A nanobody against Cas2

The target is Cas2, a CRISPR-associated endoribonuclease from an unclassified Cenarchaeum, and the sequence used may be just one domain of it.

Target sequence: MRNRYIVCYDVADPKRLHKTYKKMNGYGDPVQYSVFQCELSDMELLYMQDDLNGILNLQEDRVLIVNTGPSGNDISKHISTIGAPLKSRGDSAIII

The binder is a 112-residue nanobody, starting from: EVQLVESGGGLVQAGGSLRLSCVASGISVRLRILAWYRQPPGNERDWVATISLSQIKYADSVKGRFTVSRDNAKNTLYLQMNSLEPEDTATYYCWDQRLNIWGQGTLVTVSS

Co-folded model of the target and the binder:
């Protein structure tokens, strides 16, 4: 069973920020700067969290992980946007 | 139901040691990312240490003095606190990252 997650990070150091971005591309697709959408099994989520704990400074950095339910669920009615439409990787990426 | 229950807090003189326990029920401490936080009196909750699959990390203020471990047989997370300082006075909480669940806390008071 796979769930869809929205992952938002706030990383203070530029080197750690770059590492975080690279790591997150292995788990999901960017939605906007420092925000990813990931479809993960329980084990993939655990591996992602373990990787992030290794990269981050846990006193300075923050990551928010929102479980939006099973990957097949349509959550569009719970999402509103302003400006450019929300897109997955492989479409238009959010330019930062 | 999932519960985390901390124990082992108490009054200790500066330079002393304590070992805190966090007993889990409803989950296994194996294959989980678990952490210790502390809340000094009148202050916000501060991160102390995290034990993950591949590593253990500590806040700068406790490095070399505190050690986190887990005992899978007892389903327990430990915090060994050595060389305690008055600034370590706080209520200590364990936390499960996956479920965002906290224990009730255990009070540690370090007197000078």

The site is a helical stretch of Cas2 from D42 to G54 and the following loop through Q59. Numbering is sequential along each chain and follows no antibody scheme. Nothing here is measured in a lab: all structures and outcomes are computed predictions. Each variant is compared with the parent sequence, meaning the best design so far.

The first variant is I33→L in the nanobody's CDR1, where isoleucine rests against Cas2 L46, Q49 and D50. The model says the substitution weakens the interface. No reliable pose emerges, so the contacts offer no explanation. The two side chains are equally large and nonpolar, which suggests that shape matters here.

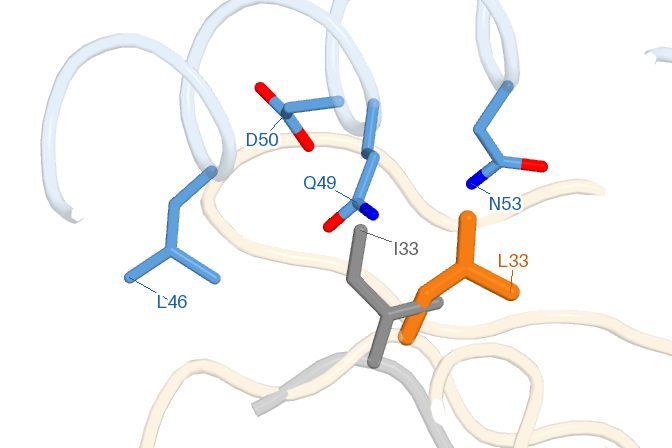
I33→L beside Cas2 L46, Q49, D50 and N53, with the old side chain gray, the new one orange and target residues blue. The close-ups each come from a single predicted structure, whose polar contacts are dashed; some don't hold up in repeat predictions, and the text doesn't count them.

K57→T changes a CDR2 lysine that hydrogen-bonds to the backbone of Cas2 N53, G54 and L56 and lies against N53, G54 and L58. Relative to the parent sequence, it makes the predicted interaction weaker. The model cannot place this variant with confidence. Threonine, short and branched near the backbone, may lack the reach for this surface.

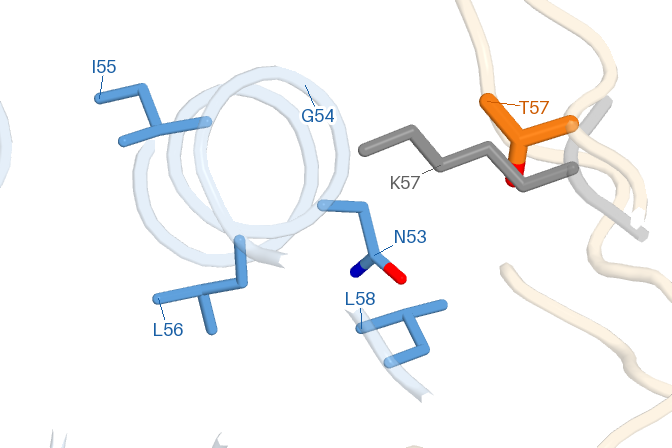
K57→T with Cas2 N53, G54, I55, L56 and L58.

S54→T, Q55→E and I56→S come together in CDR2. S54 hydrogen-bonds to Cas2 D50 through both backbone and side chain, Q55 bonds to the D50 backbone, and I56 has no steady contact. For this variant, predicted binding strength shrinks, and the pose is uncertain. A glutamate near the acidic D50 could be repelled, but the three effects cannot be separated.

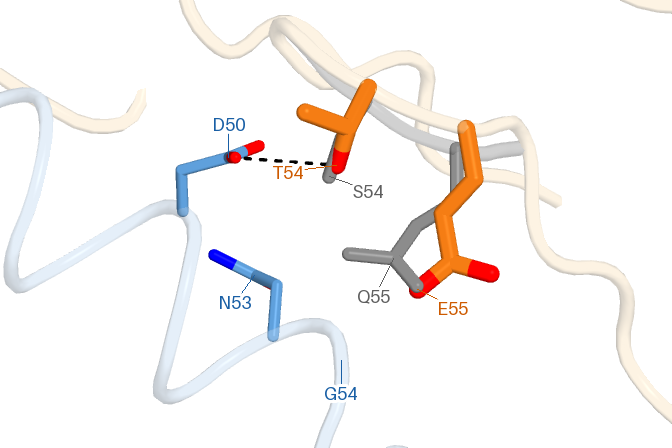
S54→T and Q55→E with Cas2 D50, N53 and G54.

K57→L returns to the lysine that bonds to the Cas2 backbone at N53, G54 and L56. The model says it leaves the interface about as strong as before. Leucine keeps only a contact with Cas2 N53, so the lysine's charge and hydrogen bonds appear dispensable. Its longer hydrocarbon chain may compensate in a way that threonine cannot. The parent sequence keeps K57.

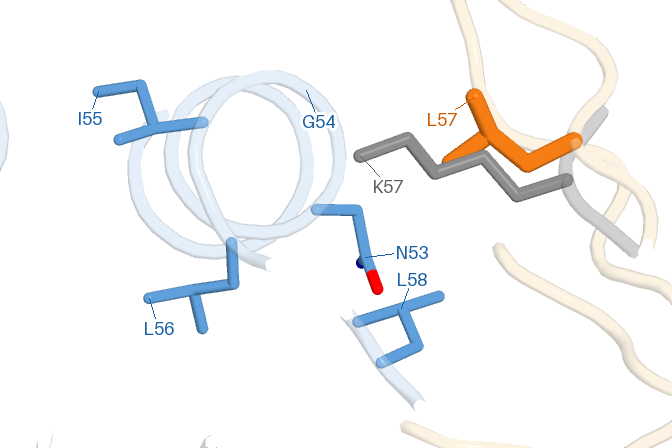
K57→L with Cas2 N53, G54, I55, L56 and L58.

I33→N puts an amide in place of the isoleucine lying against Cas2 L46, Q49 and D50. Relative to the parent sequence, the predicted interaction is much stronger. N33 hydrogen-bonds to the L46 backbone, which neither isoleucine nor leucine can do with its side chain, and this probably explains the gain. Elsewhere in the nanobody, Q55 trades its hydrogen bond for packing on Cas2 D50 and N53, R98 reaches L46, and K57 stops packing on G54. N33 is carried forward.

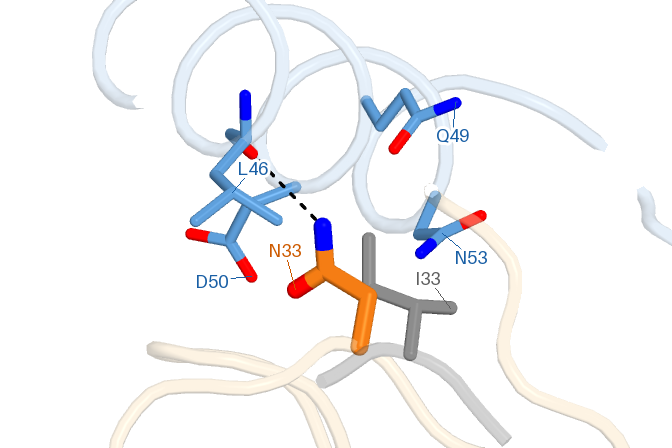
I33→N with Cas2 L46, Q49, D50 and N53.

R98→L in CDR3 replaces an arginine that forms a salt bridge with Cas2 D42 and touches D42, L45 and L46. For this variant, predicted binding strength grows greatly. L98 gives up D42 and sits on L45 and L46, while the nanobody's K57 regains packing on Cas2 G54 and its Q55 leaves D50. Covering two leucines with a nonpolar side chain is probably worth more than a salt bridge that competes with water. L98 joins the parent sequence.

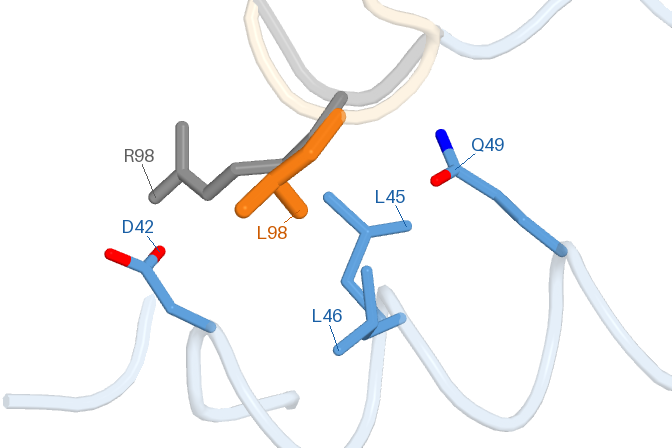
R98→L with Cas2 D42, L45, L46 and Q49.

S54→T, now alone, adds a methyl group to the serine that hydrogen-bonds twice to Cas2 D50. The model says the interface holds at about the same strength. T54 keeps both bonds and packs against D50, as does the neighboring Q55. The retained hydroxyl seems to be what counts, and the parent sequence is unchanged.

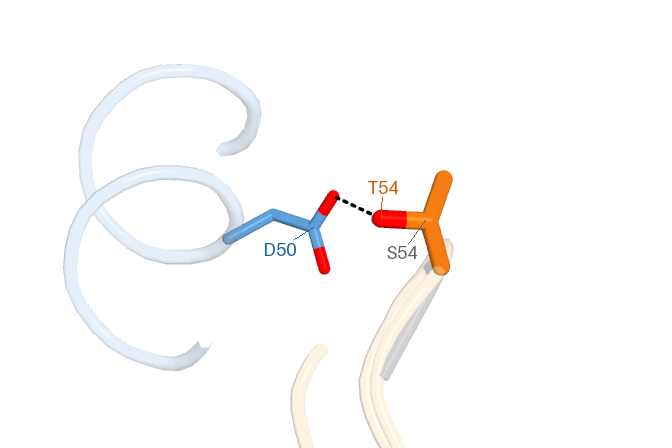
S54→T with Cas2 D50.

The next variant combines N33→I, S52→G and L98→R. In the parent sequence, N33 bonds to the Cas2 L46 backbone, S52 bonds to D50, and L98 covers L45 and L46. The predicted interaction becomes much weaker. I33 returns to packing, R98 recovers its salt bridge, and G52 only grazes D50. The nanobody's Q55 and K57 also lose contacts with Cas2 N53 and G54, respectively. Undoing two earlier gains could account for the drop, so the cost of glycine is unknown.

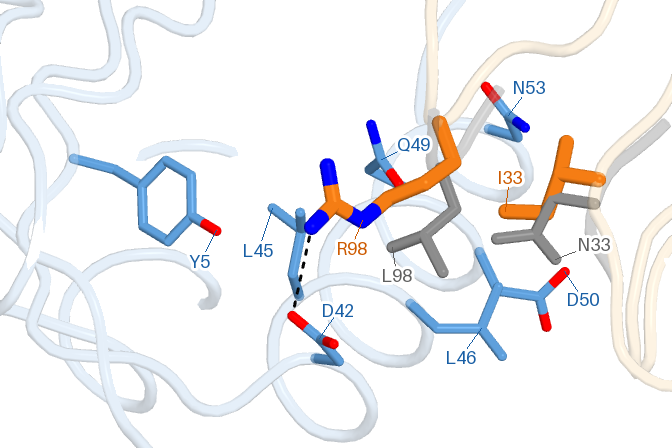
N33→I and L98→R with Cas2 Y5, D42, L45, L46, Q49, D50 and N53.

S52→N alters only the CDR2 serine that hydrogen-bonds to Cas2 D50. For this variant, predicted binding strength shrinks sharply. N52 bonds to and leans on Cas2 N53 instead, and the nanobody's Q55 loses its packing on N53 and G54. The larger amide apparently cannot stand in for a small hydroxyl beside D50.

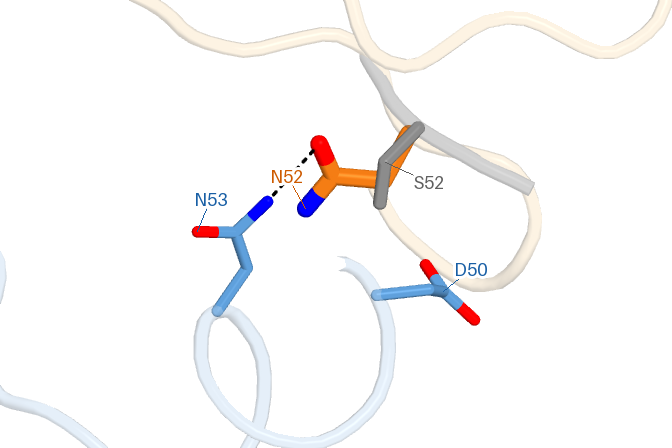
S52→N with Cas2 D50 and N53.

R32→S, L53→N and Y58→F are made together. The nanobody's L53 lies across Cas2 L46, Y47 and D50, with a backbone hydrogen bond to D50, whereas R32 only brushes L46 and Y58 only brushes Q59. The model says the interface weakens greatly, and it finds no dependable pose. Losing the nonpolar cover over L46 and Y47 is a plausible cause, though this variant does not isolate it.

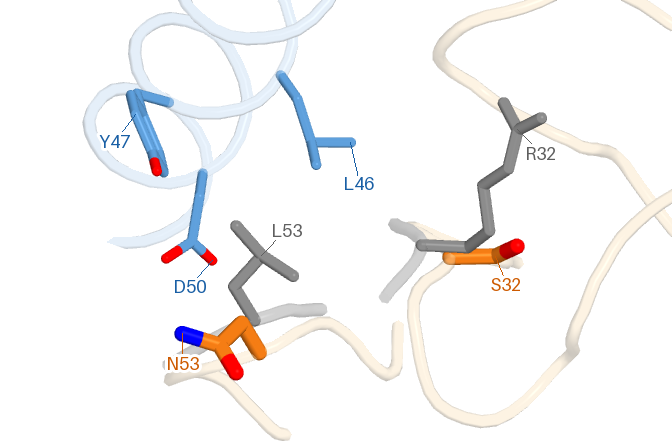
L53→N and R32→S with Cas2 L46, Y47 and D50.

S54→T appears again, with Q55→S and L99→S. S54 bonds to Cas2 D50, Q55 rests on N53 and G54, and L99 in CDR3 has no lasting contact. Relative to the parent sequence, the predicted interaction is stronger. T54 keeps the bonds and adds packing, S55 only skims the target, and S99 stays clear of it. The nanobody's S52 now also bonds to and packs on Cas2 N53, while its Q97 loses a backbone bond to Q49. S54→T alone makes little difference, so the gain probably involves one or both new serines, perhaps by letting CDR2 settle differently. All three are carried forward.

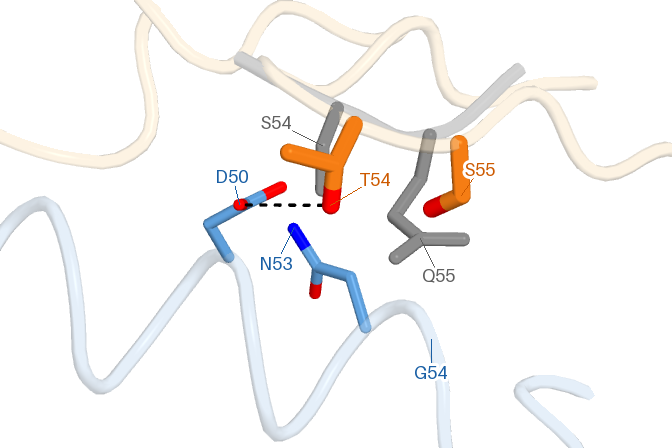
Q55→S and S54→T with Cas2 D50, N53 and G54.

Q97→S shortens a CDR3 glutamine that lies on Cas2 Q49 and hydrogen-bonds to N53. For this variant, predicted binding strength shrinks by a large margin. S97 bonds to Q49 through both backbone and side chain, but no longer reaches N53, and the nanobody's S52 loses its bond to N53 too. The new bonds seem a poor trade for glutamine's span between the two residues.

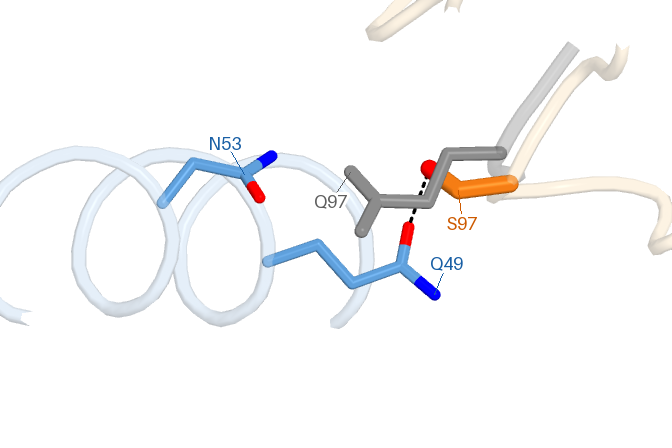
Q97→S with Cas2 Q49 and N53.

T50→V, T54→I and Y58→F each remove a hydroxyl from CDR2. T54 bonds to Cas2 D50, while T50 lightly touches N53 and L58, and Y58 lightly touches Q59. The model says the interface becomes much weaker. V50 packs on Cas2 L58, I54 loses both bonds to D50, F58 has no steady contact, and the nanobody's S52 stops packing on N53. Depriving the D50 carboxylate of partners is the likeliest cause, but the other substitutions may contribute.

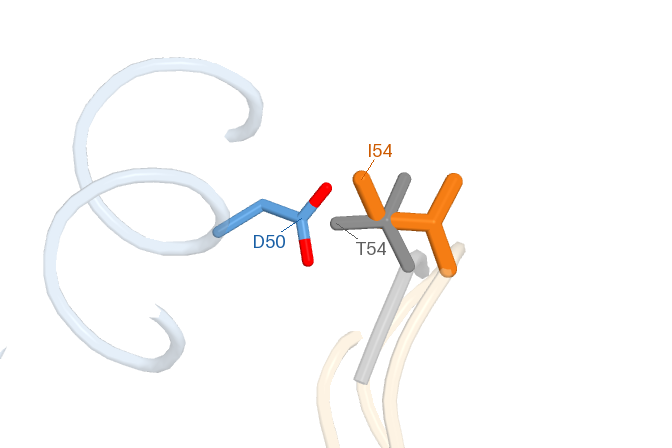
T54→I with Cas2 D50.

R32→L replaces the CDR1 arginine that makes only glancing contact with Cas2 L46. Relative to the parent sequence, the predicted interaction is weaker. L32 touches L46 just as lightly, and the nanobody's Q97 regains its backbone bond to Cas2 Q49. These contacts do not explain the loss.

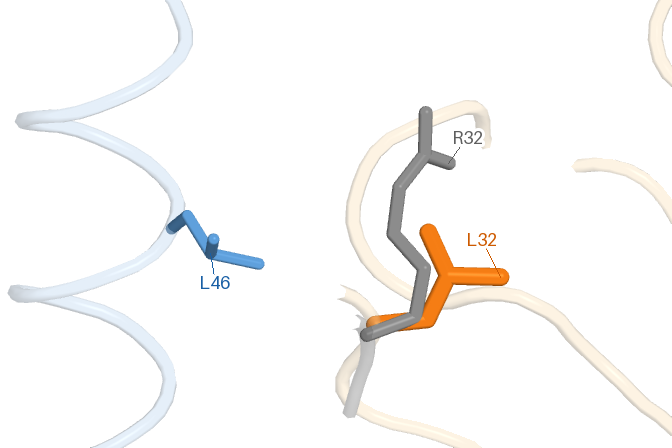
R32→L with Cas2 L46.

S52→R puts a long, positive side chain where serine bonds to Cas2 D50 and N53. For this variant, predicted binding strength falls steeply. R52 forms a salt bridge with D50, bonds to its backbone and packs on N53 and G54. However, the nanobody's N33 loses its bond to Cas2 L46, and T54 loses both bonds to D50. As with asparagine, a larger residue here seems to disturb the surrounding fit, even with a complementary charge.

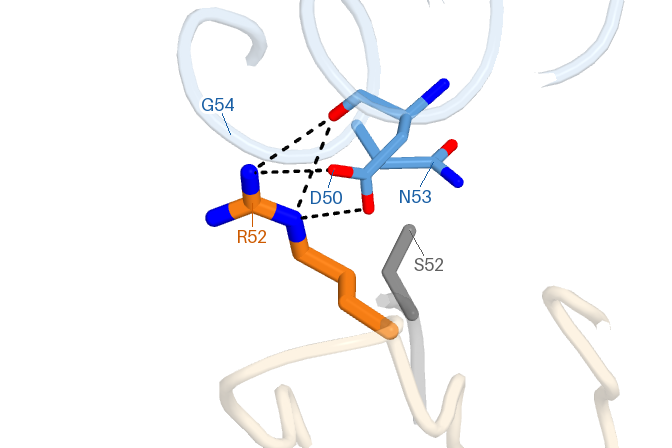
S52→R with Cas2 D50, N53 and G54.

T50→I changes the nanobody threonine that just brushes Cas2 N53 and L58. The model says the interface stays about as strong. I50 packs against N53 with no evident benefit, suggesting that this position has some room and little need for a hydroxyl. The parent sequence keeps T50.

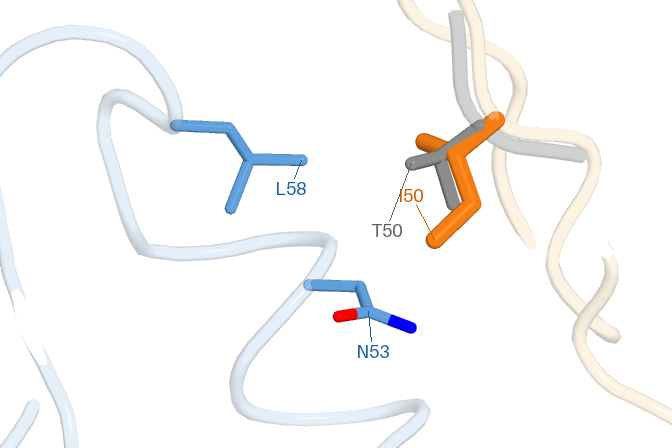
T50→I with Cas2 N53 and L58.

L53→F enlarges the nanobody leucine that covers Cas2 L46, Y47 and D50. Relative to the parent sequence, the predicted interaction is weaker. F53 keeps the same partners and the backbone bond to D50, but the adjacent S52 loses its bond to D50 and its packing on Cas2 N53. The ring may nudge CDR2 out of position.

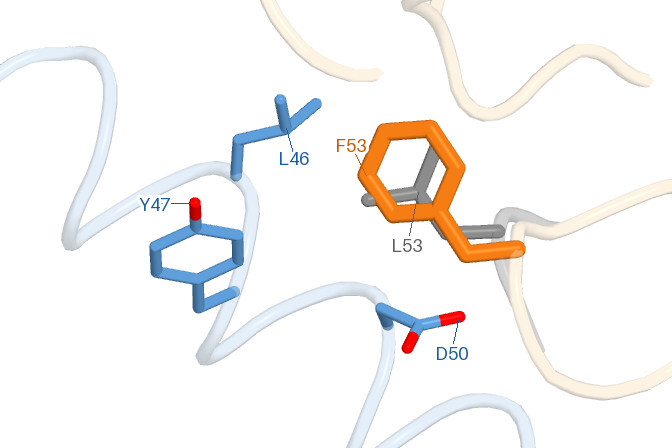
L53→F with Cas2 L46, Y47 and D50.

N33→I, S52→G and Q97→L together remove three polar side chains. N33 bonds to the Cas2 L46 backbone, S52 to D50 and N53, and Q97 to N53. For this variant, predicted binding strength shrinks greatly, and no trustworthy pose is found. The combined loss of hydrogen bonds is a likely reason, though each substitution's share is unknown.

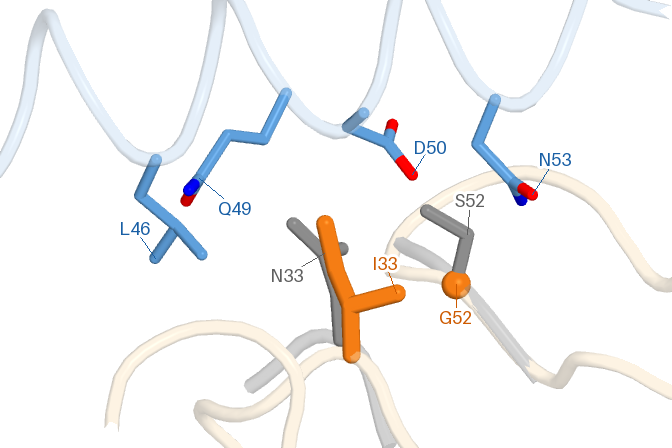
N33→I and S52→G with Cas2 L46, Q49, D50 and N53.

The best design overall carries I33→N, S54→T, Q55→S, R98→L and L99→S. It is predicted to bind much more strongly than the starting nanobody, and its interface is modelled with confidence.

Final sequence: EVQLVESGGGLVQAGGSLRLSCVASGISVRLRNLAWYRQPPGNERDWVATISLTSIKYADSVKGRFTVSRDNAKNTLYLQMNSLEPEDTATYYCWDQLSNIWGQGTLVTVSS

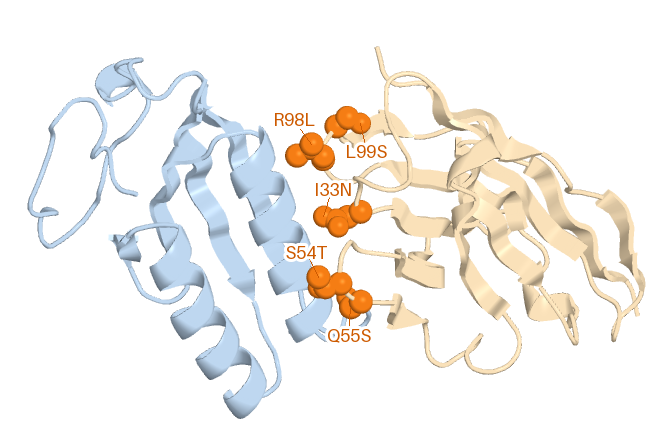
The final complex, with Cas2 pale blue, the nanobody pale orange and the side chains that differ from the start as orange spheres.

Against this site, the predictions favor a close-fitting set of neutral hydrogen-bonding residues next to a nonpolar patch. Cas2 D50 is best served by small hydroxyl side chains, serine at nanobody position 52 and serine or threonine at 54. Asparagine at 33 bonds to the Cas2 L46 backbone, and glutamine at 97 spans Cas2 Q49 and N53. Leucines at nanobody positions 53 and 98 cover the patch formed by Cas2 L45, L46 and Y47. At the loop end, the nanobody's W47, A59 and D60 meet Cas2 L58 and Q59, though none of the three is varied. Nanobody position 57 accepts lysine or leucine, and 50 accepts threonine or isoleucine.

The predictions disfavor larger side chains at nanobody position 52, phenylalanine at 53, serine at 97, threonine at 57, isoleucine or leucine at 33, and leucine at 32. They also caution against pursuing Cas2's acidic residues with arginine: at both 52 and 98 it forms a salt bridge, yet a smaller, uncharged residue is predicted to bind much more strongly.